Designing a minibinder for a bacterial aminoglycoside phosphotransferase domain-containing protein

The binder covers a patch of helices and loops on this bacterial protein, where aromatic and aliphatic side chains lie among charged ones. The structures and changes in binding described here all come from computation, not experiment.

Target sequence: MEETLVQNARAYAAQHRLQLAERLGFGIHGIILVAADNTKAGRTAVKVHRSSEPYFRERASYERLCEARVTELLGFHVPQLIRVDDRLRVIEMTIVTRPFVLDFAGAWLDAPPHFPEEIWAEWEAEKQGQFEHRWPKVQAVLGALEELDIHMVDVSPSNIAFLD

Starting binder: SELEEYYEELKEELLEIFRGYRGDDGIEEFEDFLRDIYEEAEDSGEDDPEEQLEDLERDFYRLLFYMLFR

Folding the sequences together gives this model.
């Protein structure tokens, strides 16, 4: 299973003359690796998705952000889409430094998911505990994404990250 | 029964939501958990059918939220 993800990353890198380097992350939706472009200075991120639904959802999120020319949301840097490969379920994007907002594979597009109010209340209490005094700023970033009909639910300090 | 009919209808609705979000990745496990929740509700012996349906719905959506959003 994870070997398939790594195989797809290697196939993508070979196709585009990239050299894969350290892993930046892994999780329920896939893995993300650093890639170096042999023909350009600089490094990119290559995210390989485990399945199609999260892949297309995240691709659509970045395409929407690109069309809106969003490079940051309230001072939080947003990765910029470089290239995609639908067959390999790969998204290549720029690497950003803190503060940033990223990881849209779990986001809902156009409409927020329908859940009972008490479930949302439980979610908010959990997020307030995770982000503490930073929660109001996180809420503002989420609101800015909602203006583009991108509804992040699975947020954490790893995908909405503050400086320090 | 009314509980069983609601279980089948709600289960089908939530499976569609799950599949739209994750495809088939984990859907069998999700369905198994829904069945467990239904069986616990059925075994409760609770005589209040409206409360029973509300509890089932809440537990189903809480599970869905957890499995989609950790």
């Amino acid at each position: 299973m994870e070997e398939t993800l790594v195989q797809n990353a290697r196939a993508y890198a070979a196709q585009h003359r990239l050299q894969l380097a350290e892993r930046l992350g892994f999780g329920i939706h896939g893995i993300i690796l650093v890639a170096a472009d042999n023909t350009k200075a600089g490094r990119t991120a290559v995210k390989v998705h485990r399945s199609s639904e999260p892949y297309f959802r995240e691709r659509a999120s970045y395409e929407r952000l690109c069309e809106a020319r969003v490079t940051e949301l309230l001072g939080f840097h947003v990765p910029q889409l470089i290239r995609v490969d639908d067959r390999l379920r790969v998204i290549e994007m720029t690497i950003v430094t803190r503060p940033f907002v990223l990881d849209f594979a779990g986001a809902w597009l156009d409409a927020p998911p329908h859940f009972p109010e008490e479930i949302w209340a439980e979610w908010e209490a959990e997020k307030q505990g995770q982000f503490e005094h930073r929660w109001p700023k996180v809420q503002a970033v989420l609101g800015a994404l909602e203006e583009l009909d991108i509804h992040m639910v699975d947020v954490s300090p790893s995908n909405i990250a503050f400086l320090d | 029964s009314e509980l069983e009919e609601y279980y089948e209808e709600l289960k089908e609705e939530l499976l569609e939501i799950f599949r739209g979000y994750r495809g088939d990745d984990g859907i069998e496990e999700f369905e198994d958990f829904l069945r467990d929740i239904y069986e616990e509700a059925e075994d409760s012996g609770e005589d209040d059918p409206e409360e029973q349906l509300e509890d089932l719905e809440r537990d189903f959506y809480r599970l869905l939220f957890y499995m989609l959003f950790r």

The binder has three helices and meets the target mainly through the third, helped by Y21 in the first. Mutations always refer to the binder. Each variant is made from, and compared with, the current lead, initially the starting design.

Problem. What does L53K/F65M, in helix 3, do to binding?

Solution. The variant is predicted to bind about as well, and is not kept. Position 53 has no steady target contact either way. M65 preserves phenylalanine's contacts with target F115, I119, W120 and W123, losing only V153, so a flexible hydrophobic chain seems an adequate substitute.

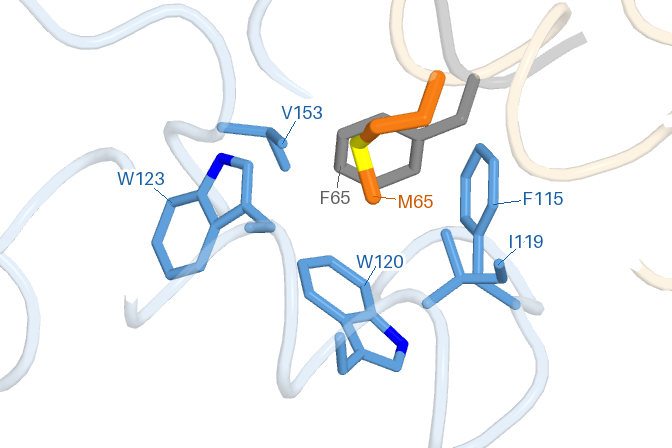
F65M beside target F115, I119, W120, W123 and V153, with the old side chain gray, the new one orange and target residues blue. Throughout, dashed lines are the polar contacts of just the one model drawn; a bond that most other predictions lack is treated as absent in the text.

Problem. How does Y61R/L64F, also in helix 3, fare?

Solution. It is predicted to bind far worse. Y61 lay against target F115 and P116, and L64 against F115, but the variant has no reliable pose. Either the new charge or the added bulk could disturb this nonpolar contact.

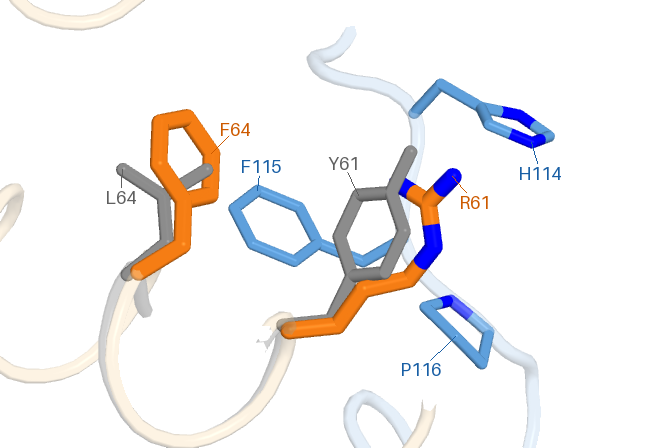
Y61R/L64F laid onto the earlier pose, near target H114, F115 and P116.

Problem. What follows from R58L, in helix 3?

Solution. Predicted binding is better, and this becomes the current lead. Arginine rested against target E118, whereas leucine meets P116 and I119. Extra hydrophobic contact plausibly outweighs the loss of binder R62's salt bridge to target E118.

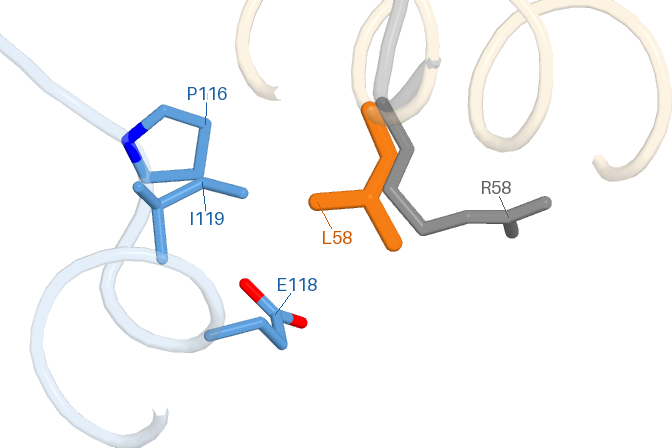
R58L with target P116, E118 and I119.

Problem. Does R35F, in helix 2, change anything?

Solution. Predicted binding is essentially unchanged, so the lead stays. Neither side chain steadily touches the target, leaving the new ring without a partner. Binder F69 loses contact with target D154, at no evident cost.

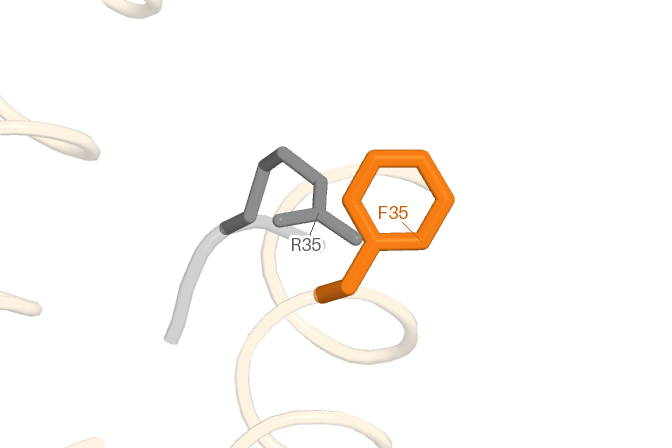
R35F, with no target residue close enough to draw.

Problem. What happens with I17L/L58M, in helices 1 and 3?

Solution. This variant is predicted to bind worse. I17 touched target W108, which leucine no longer holds steadily. M58 retains target P116 and I119 and adds E118, making position 17 the likelier cause, though neither mutation is isolated.

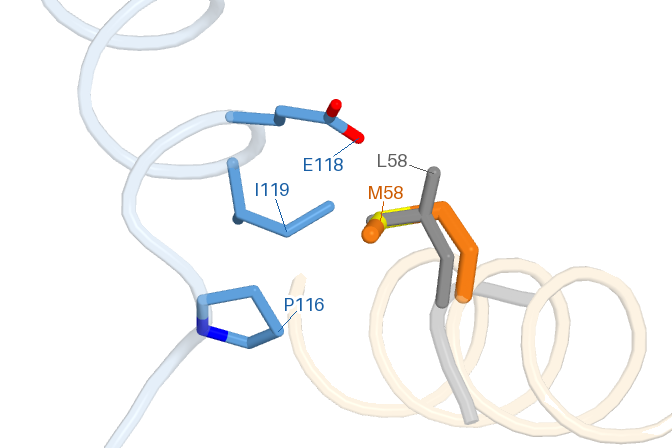
L58M with target P116, E118 and I119.

Problem. How does Y61V/F69M, in helix 3, compare?

Solution. Binding is predicted to be far worse. No dependable pose remains to replace Y61's contacts with target F115 and P116, or F69's around W108, F115 and V153. Both aromatic rings go at once, but this is another setback involving Y61.

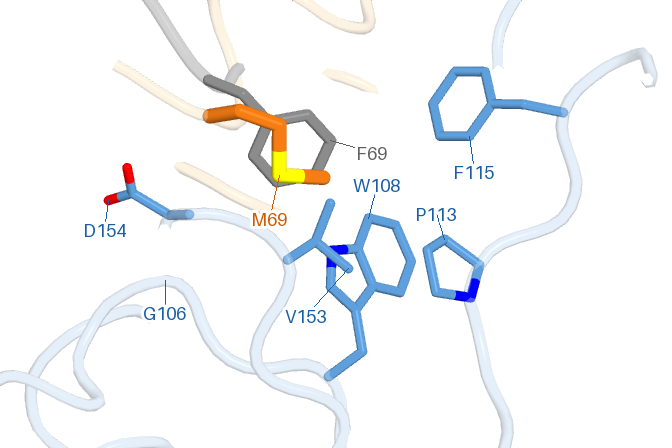
F69M near target W108, F115, V153 and D154.

Problem. What is the effect of I17V/F65T, in helices 1 and 3?

Solution. The pair is predicted to bind far worse. V17 still reaches target W108, but T65 keeps only F115, giving up I119, W120, W123 and V153. Binder R62 and L64 also lose packing. Threonine is probably too short and polar for this hydrophobic cluster.

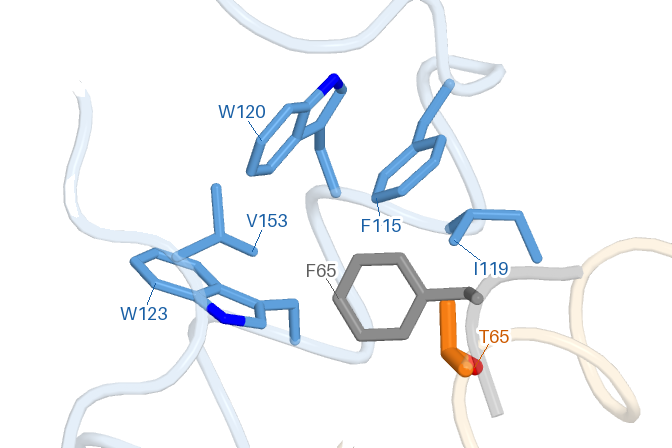
F65T with target F115, I119, W120, W123 and V153.

Problem. What comes of F65M/Y66K, neighbors in helix 3?

Solution. The variant is predicted to bind better and becomes the current lead. M65 again meets target F115, I119, W120 and W123, while position 66 has no steady contact. Binder R62 gains packing against target E122, and binder R70 trades a salt bridge with target E126 for a backbone hydrogen bond with D154. F65M brought no gain alongside L53K, so K66 may help indirectly, but the contacts do not settle this.

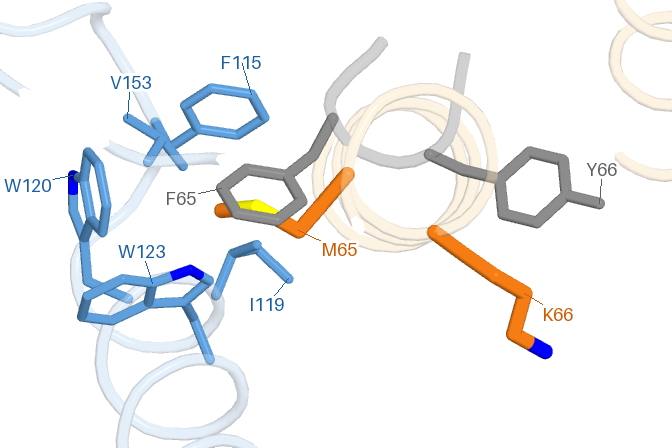
F65M/Y66K near target F115, I119, W120, W123 and V153.

Problem. How does Y61I/L68F, in helix 3, perform?

Solution. It is predicted to bind far worse, with no trustworthy pose. L68 had no steady target contact to lose, whereas Y61 covered target F115 and P116. Isoleucine is hydrophobic too, so the broad shape of tyrosine's ring may be what matters.

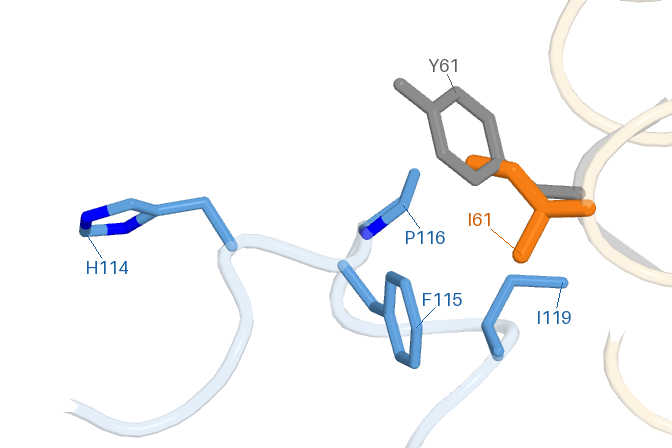
Y61I with target H114, F115, P116 and I119.

Problem. What does the isomer swap L58I do?

Solution. Predicted binding stays about level, and leucine is retained. In the current lead, L58 touches target P116, E118 and I119. Isoleucine keeps the first two, suggesting some freedom in side-chain shape here.

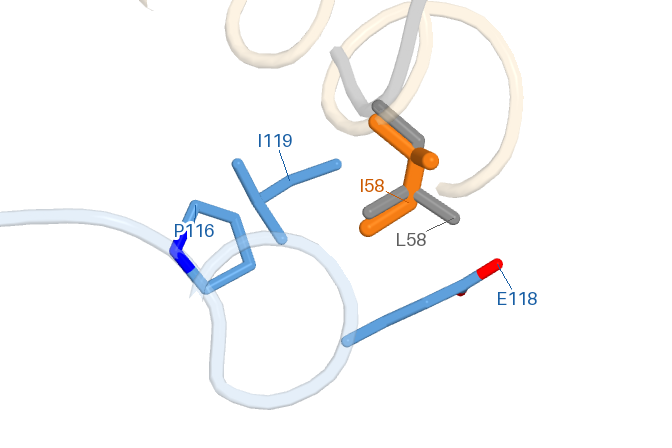
L58I with target P116, E118 and I119.

Problem. What about L58M/F69M, both in helix 3?

Solution. The variant is predicted to bind similarly and is set aside. M58 keeps target P116 and I119. M69 exchanges target F115 for W123 while holding V153 and D154, and binder L68 now meets target W108 and F115. Both methionines appear tolerable, which points toward I17L and Y61V in the earlier pairs.

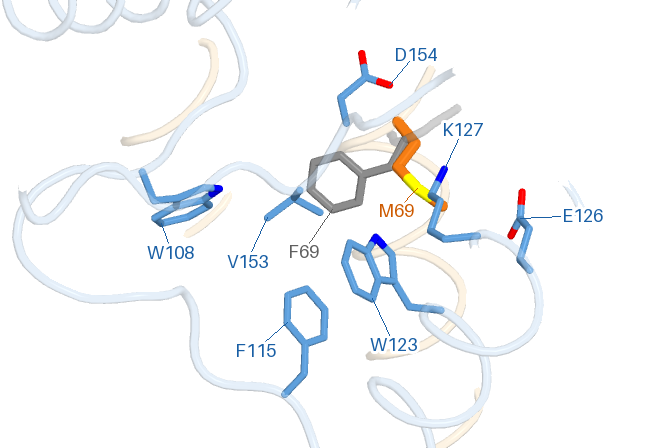
F69M near target F115, W123, V153 and D154.

Problem. How does D43A/F69Q, in helices 2 and 3, fare?

Solution. Better binding is predicted, making this the current lead. Q69 leaves target F115, keeps V153 and D154, and hydrogen-bonds to K127, as an amide can and a phenyl ring cannot. Binder L68 picks up target W108 and F115, although binder R70 loses its bond with target D154. The polar rim plausibly suits glutamine, but A43, despite lacking steady target contact, may contribute.

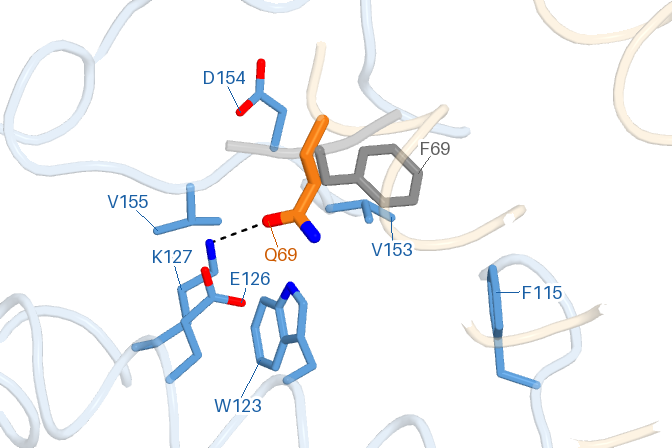
F69Q near target F115, K127, V153 and D154.

Problem. What results from R62E/L68N, in helix 3?

Solution. This variant is predicted to bind far worse and has no reliable pose. R62 lay against target I119 and formed a salt bridge with E122, which glutamate would likely repel. Asparagine also puts a polar group where L68 met target W108, F115 and V153. Either could be responsible.

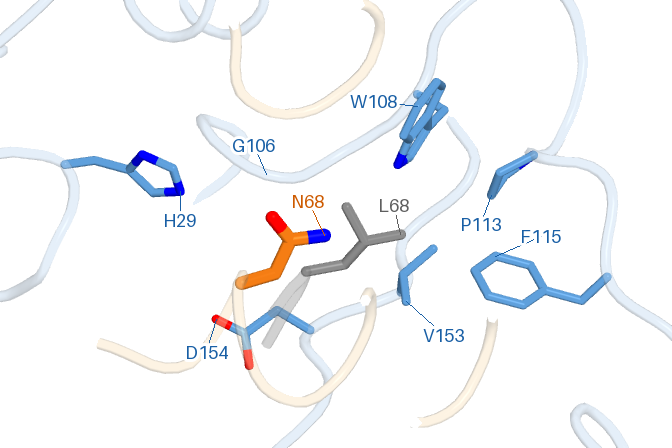
L68N laid onto the earlier pose, near target W108, F115 and V153.

Problem. What happens with R22Q/L64R, in a loop and helix 3?

Solution. Predicted binding is far worse. Q22 loses arginine's contact with target P54. R64 still touches target F115 and adds a hydrogen bond to the H114 backbone, but the pose shifts, and binder Y21 loses its contacts with target R57 and its packing on G106. The new bond seems poor compensation, whichever mutation drives the shift.

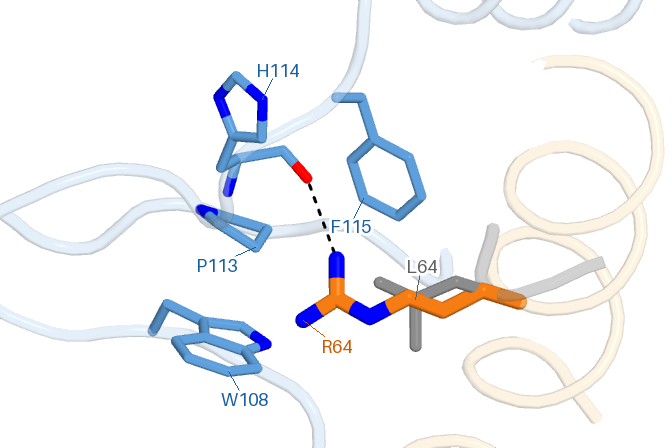
L64R with target W108, P113, H114 and F115.

Problem. How does R62L/R70V, in helix 3 and at the C terminus, compare?

Solution. It is predicted to bind far worse. L62 keeps target I119 but cannot form the E122 salt bridge. Position 70 moves from target I28 to V153, D154 and a backbone hydrogen bond with K127, while binder L64 and M65 lose packing. The missing salt bridge is a plausible cause, though not an isolated one.

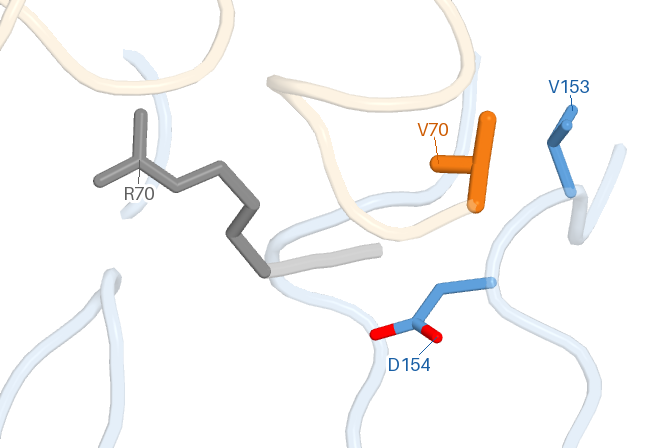
R70V near target V153 and D154, with the old binder laid onto the new pose.

Problem. What does R62N do on its own?

Solution. Binding is again predicted to be far worse. Short, neutral asparagine only grazes target I119 and E122. This single mutation shows that position 62 matters, probably because arginine supplies both reach and positive charge.

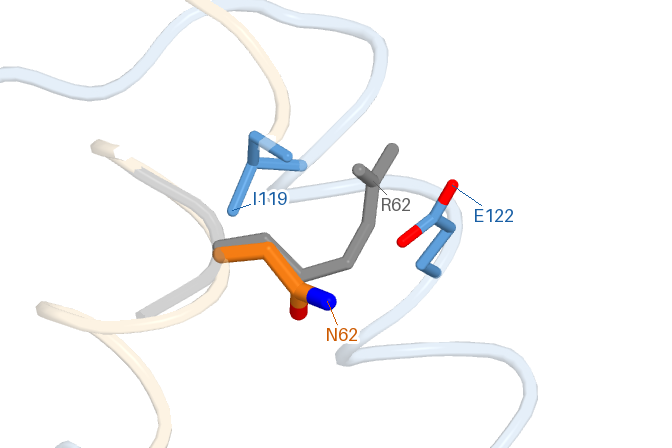
R62N with target I119 and E122.

Problem. What follows from R22F/E31L, in a loop and helix 2?

Solution. The variant is predicted to bind worse. Position 22 switches from target P54 to I28, and position 31 has no steady contact either way. Removing two charges might affect the binder itself, but the contacts give no clear explanation.

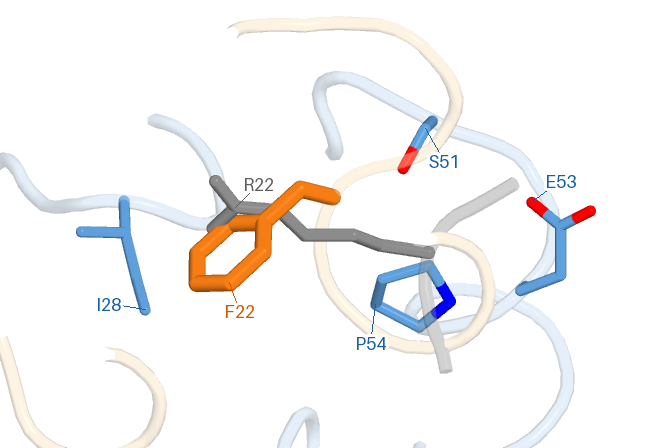
R22F with target I28, S51, E53 and P54.

Problem. How does R19Y/R62T, in helices 1 and 3, perform?

Solution. Far worse binding is predicted. Position 19 only brushes target E53, before and after. T62 scarcely reaches target I119 and E122, echoing R62N, so losing that arginine probably suffices, even though binder Y61 gains contact with target I119.

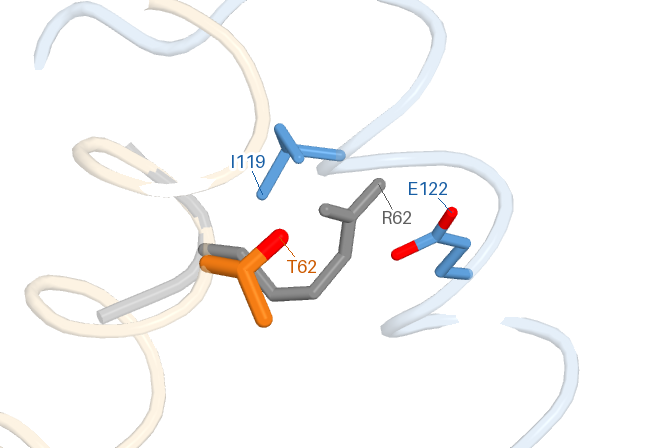
R62T with target I119 and E122.

Problem. What is the effect of R22K/L68F, in a loop and helix 3?

Solution. Predicted binding is about the same, and the lead stands. K22 keeps the positive charge but only skims target P54 and its surroundings. F68 retains target W108 and F115, trading V153 for P113. Its tolerance here further implicates Y61I in the earlier pairing.

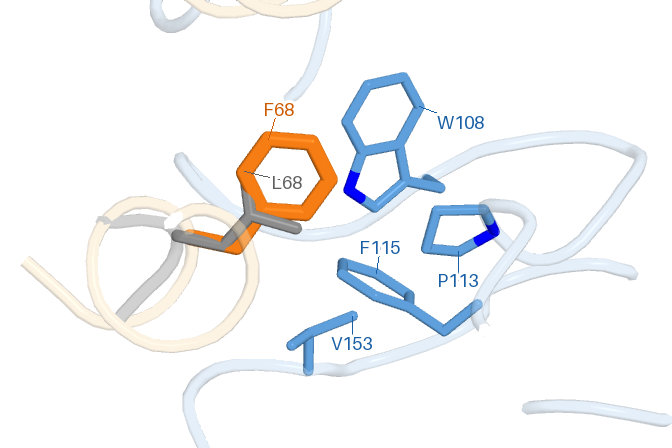
L68F with target W108, P113, F115 and V153.

The best design carries D43A/R58L/F65M/Y66K/F69Q. It is predicted to bind far better than the starting design, with a confidently modelled interface.

Final binder: SELEEYYEELKEELLEIFRGYRGDDGIEEFEDFLRDIYEEAEASGEDDPEEQLEDLELDFYRLLMKMLQR

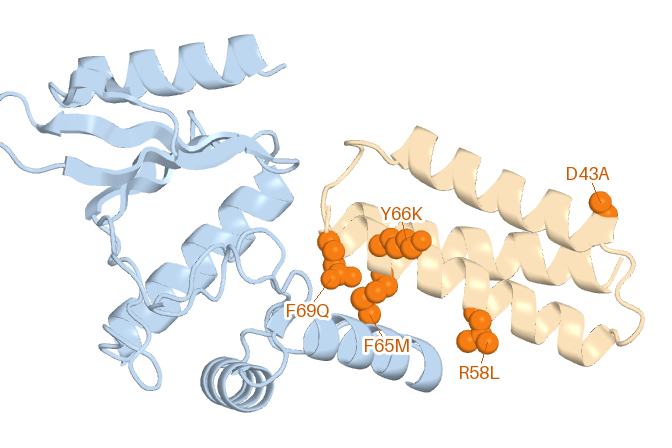
The final complex, target pale blue and binder pale orange, with side chains that differ from the start as orange spheres.

The predictions favor a hydrophobic face on helix 3, centered on target F115. That means tyrosine at binder position 61, leucine at 64, methionine or phenylalanine at 65, and leucine or phenylalanine at 68. Position 58 favors leucine over arginine beside target P116 and I119, and tolerates isoleucine or methionine.

Around that face, the predictions favor binder R62 paired with target E122, and Q69 reaching target K127, though glutamine's benefit is never isolated. Binder I17 rests on target W108, and binder Y21, never mutated, spans target H29, R57, G106 and W108. A positive residue at 22 accompanies every variant that holds its ground.

The clearest things to avoid are replacing R62 or Y61, since every variant that does so is predicted to bind far worse. On the weaker evidence of paired mutations, the predictions also disfavor leucine at 17, arginine at 64, and short polar side chains at 65 or 68.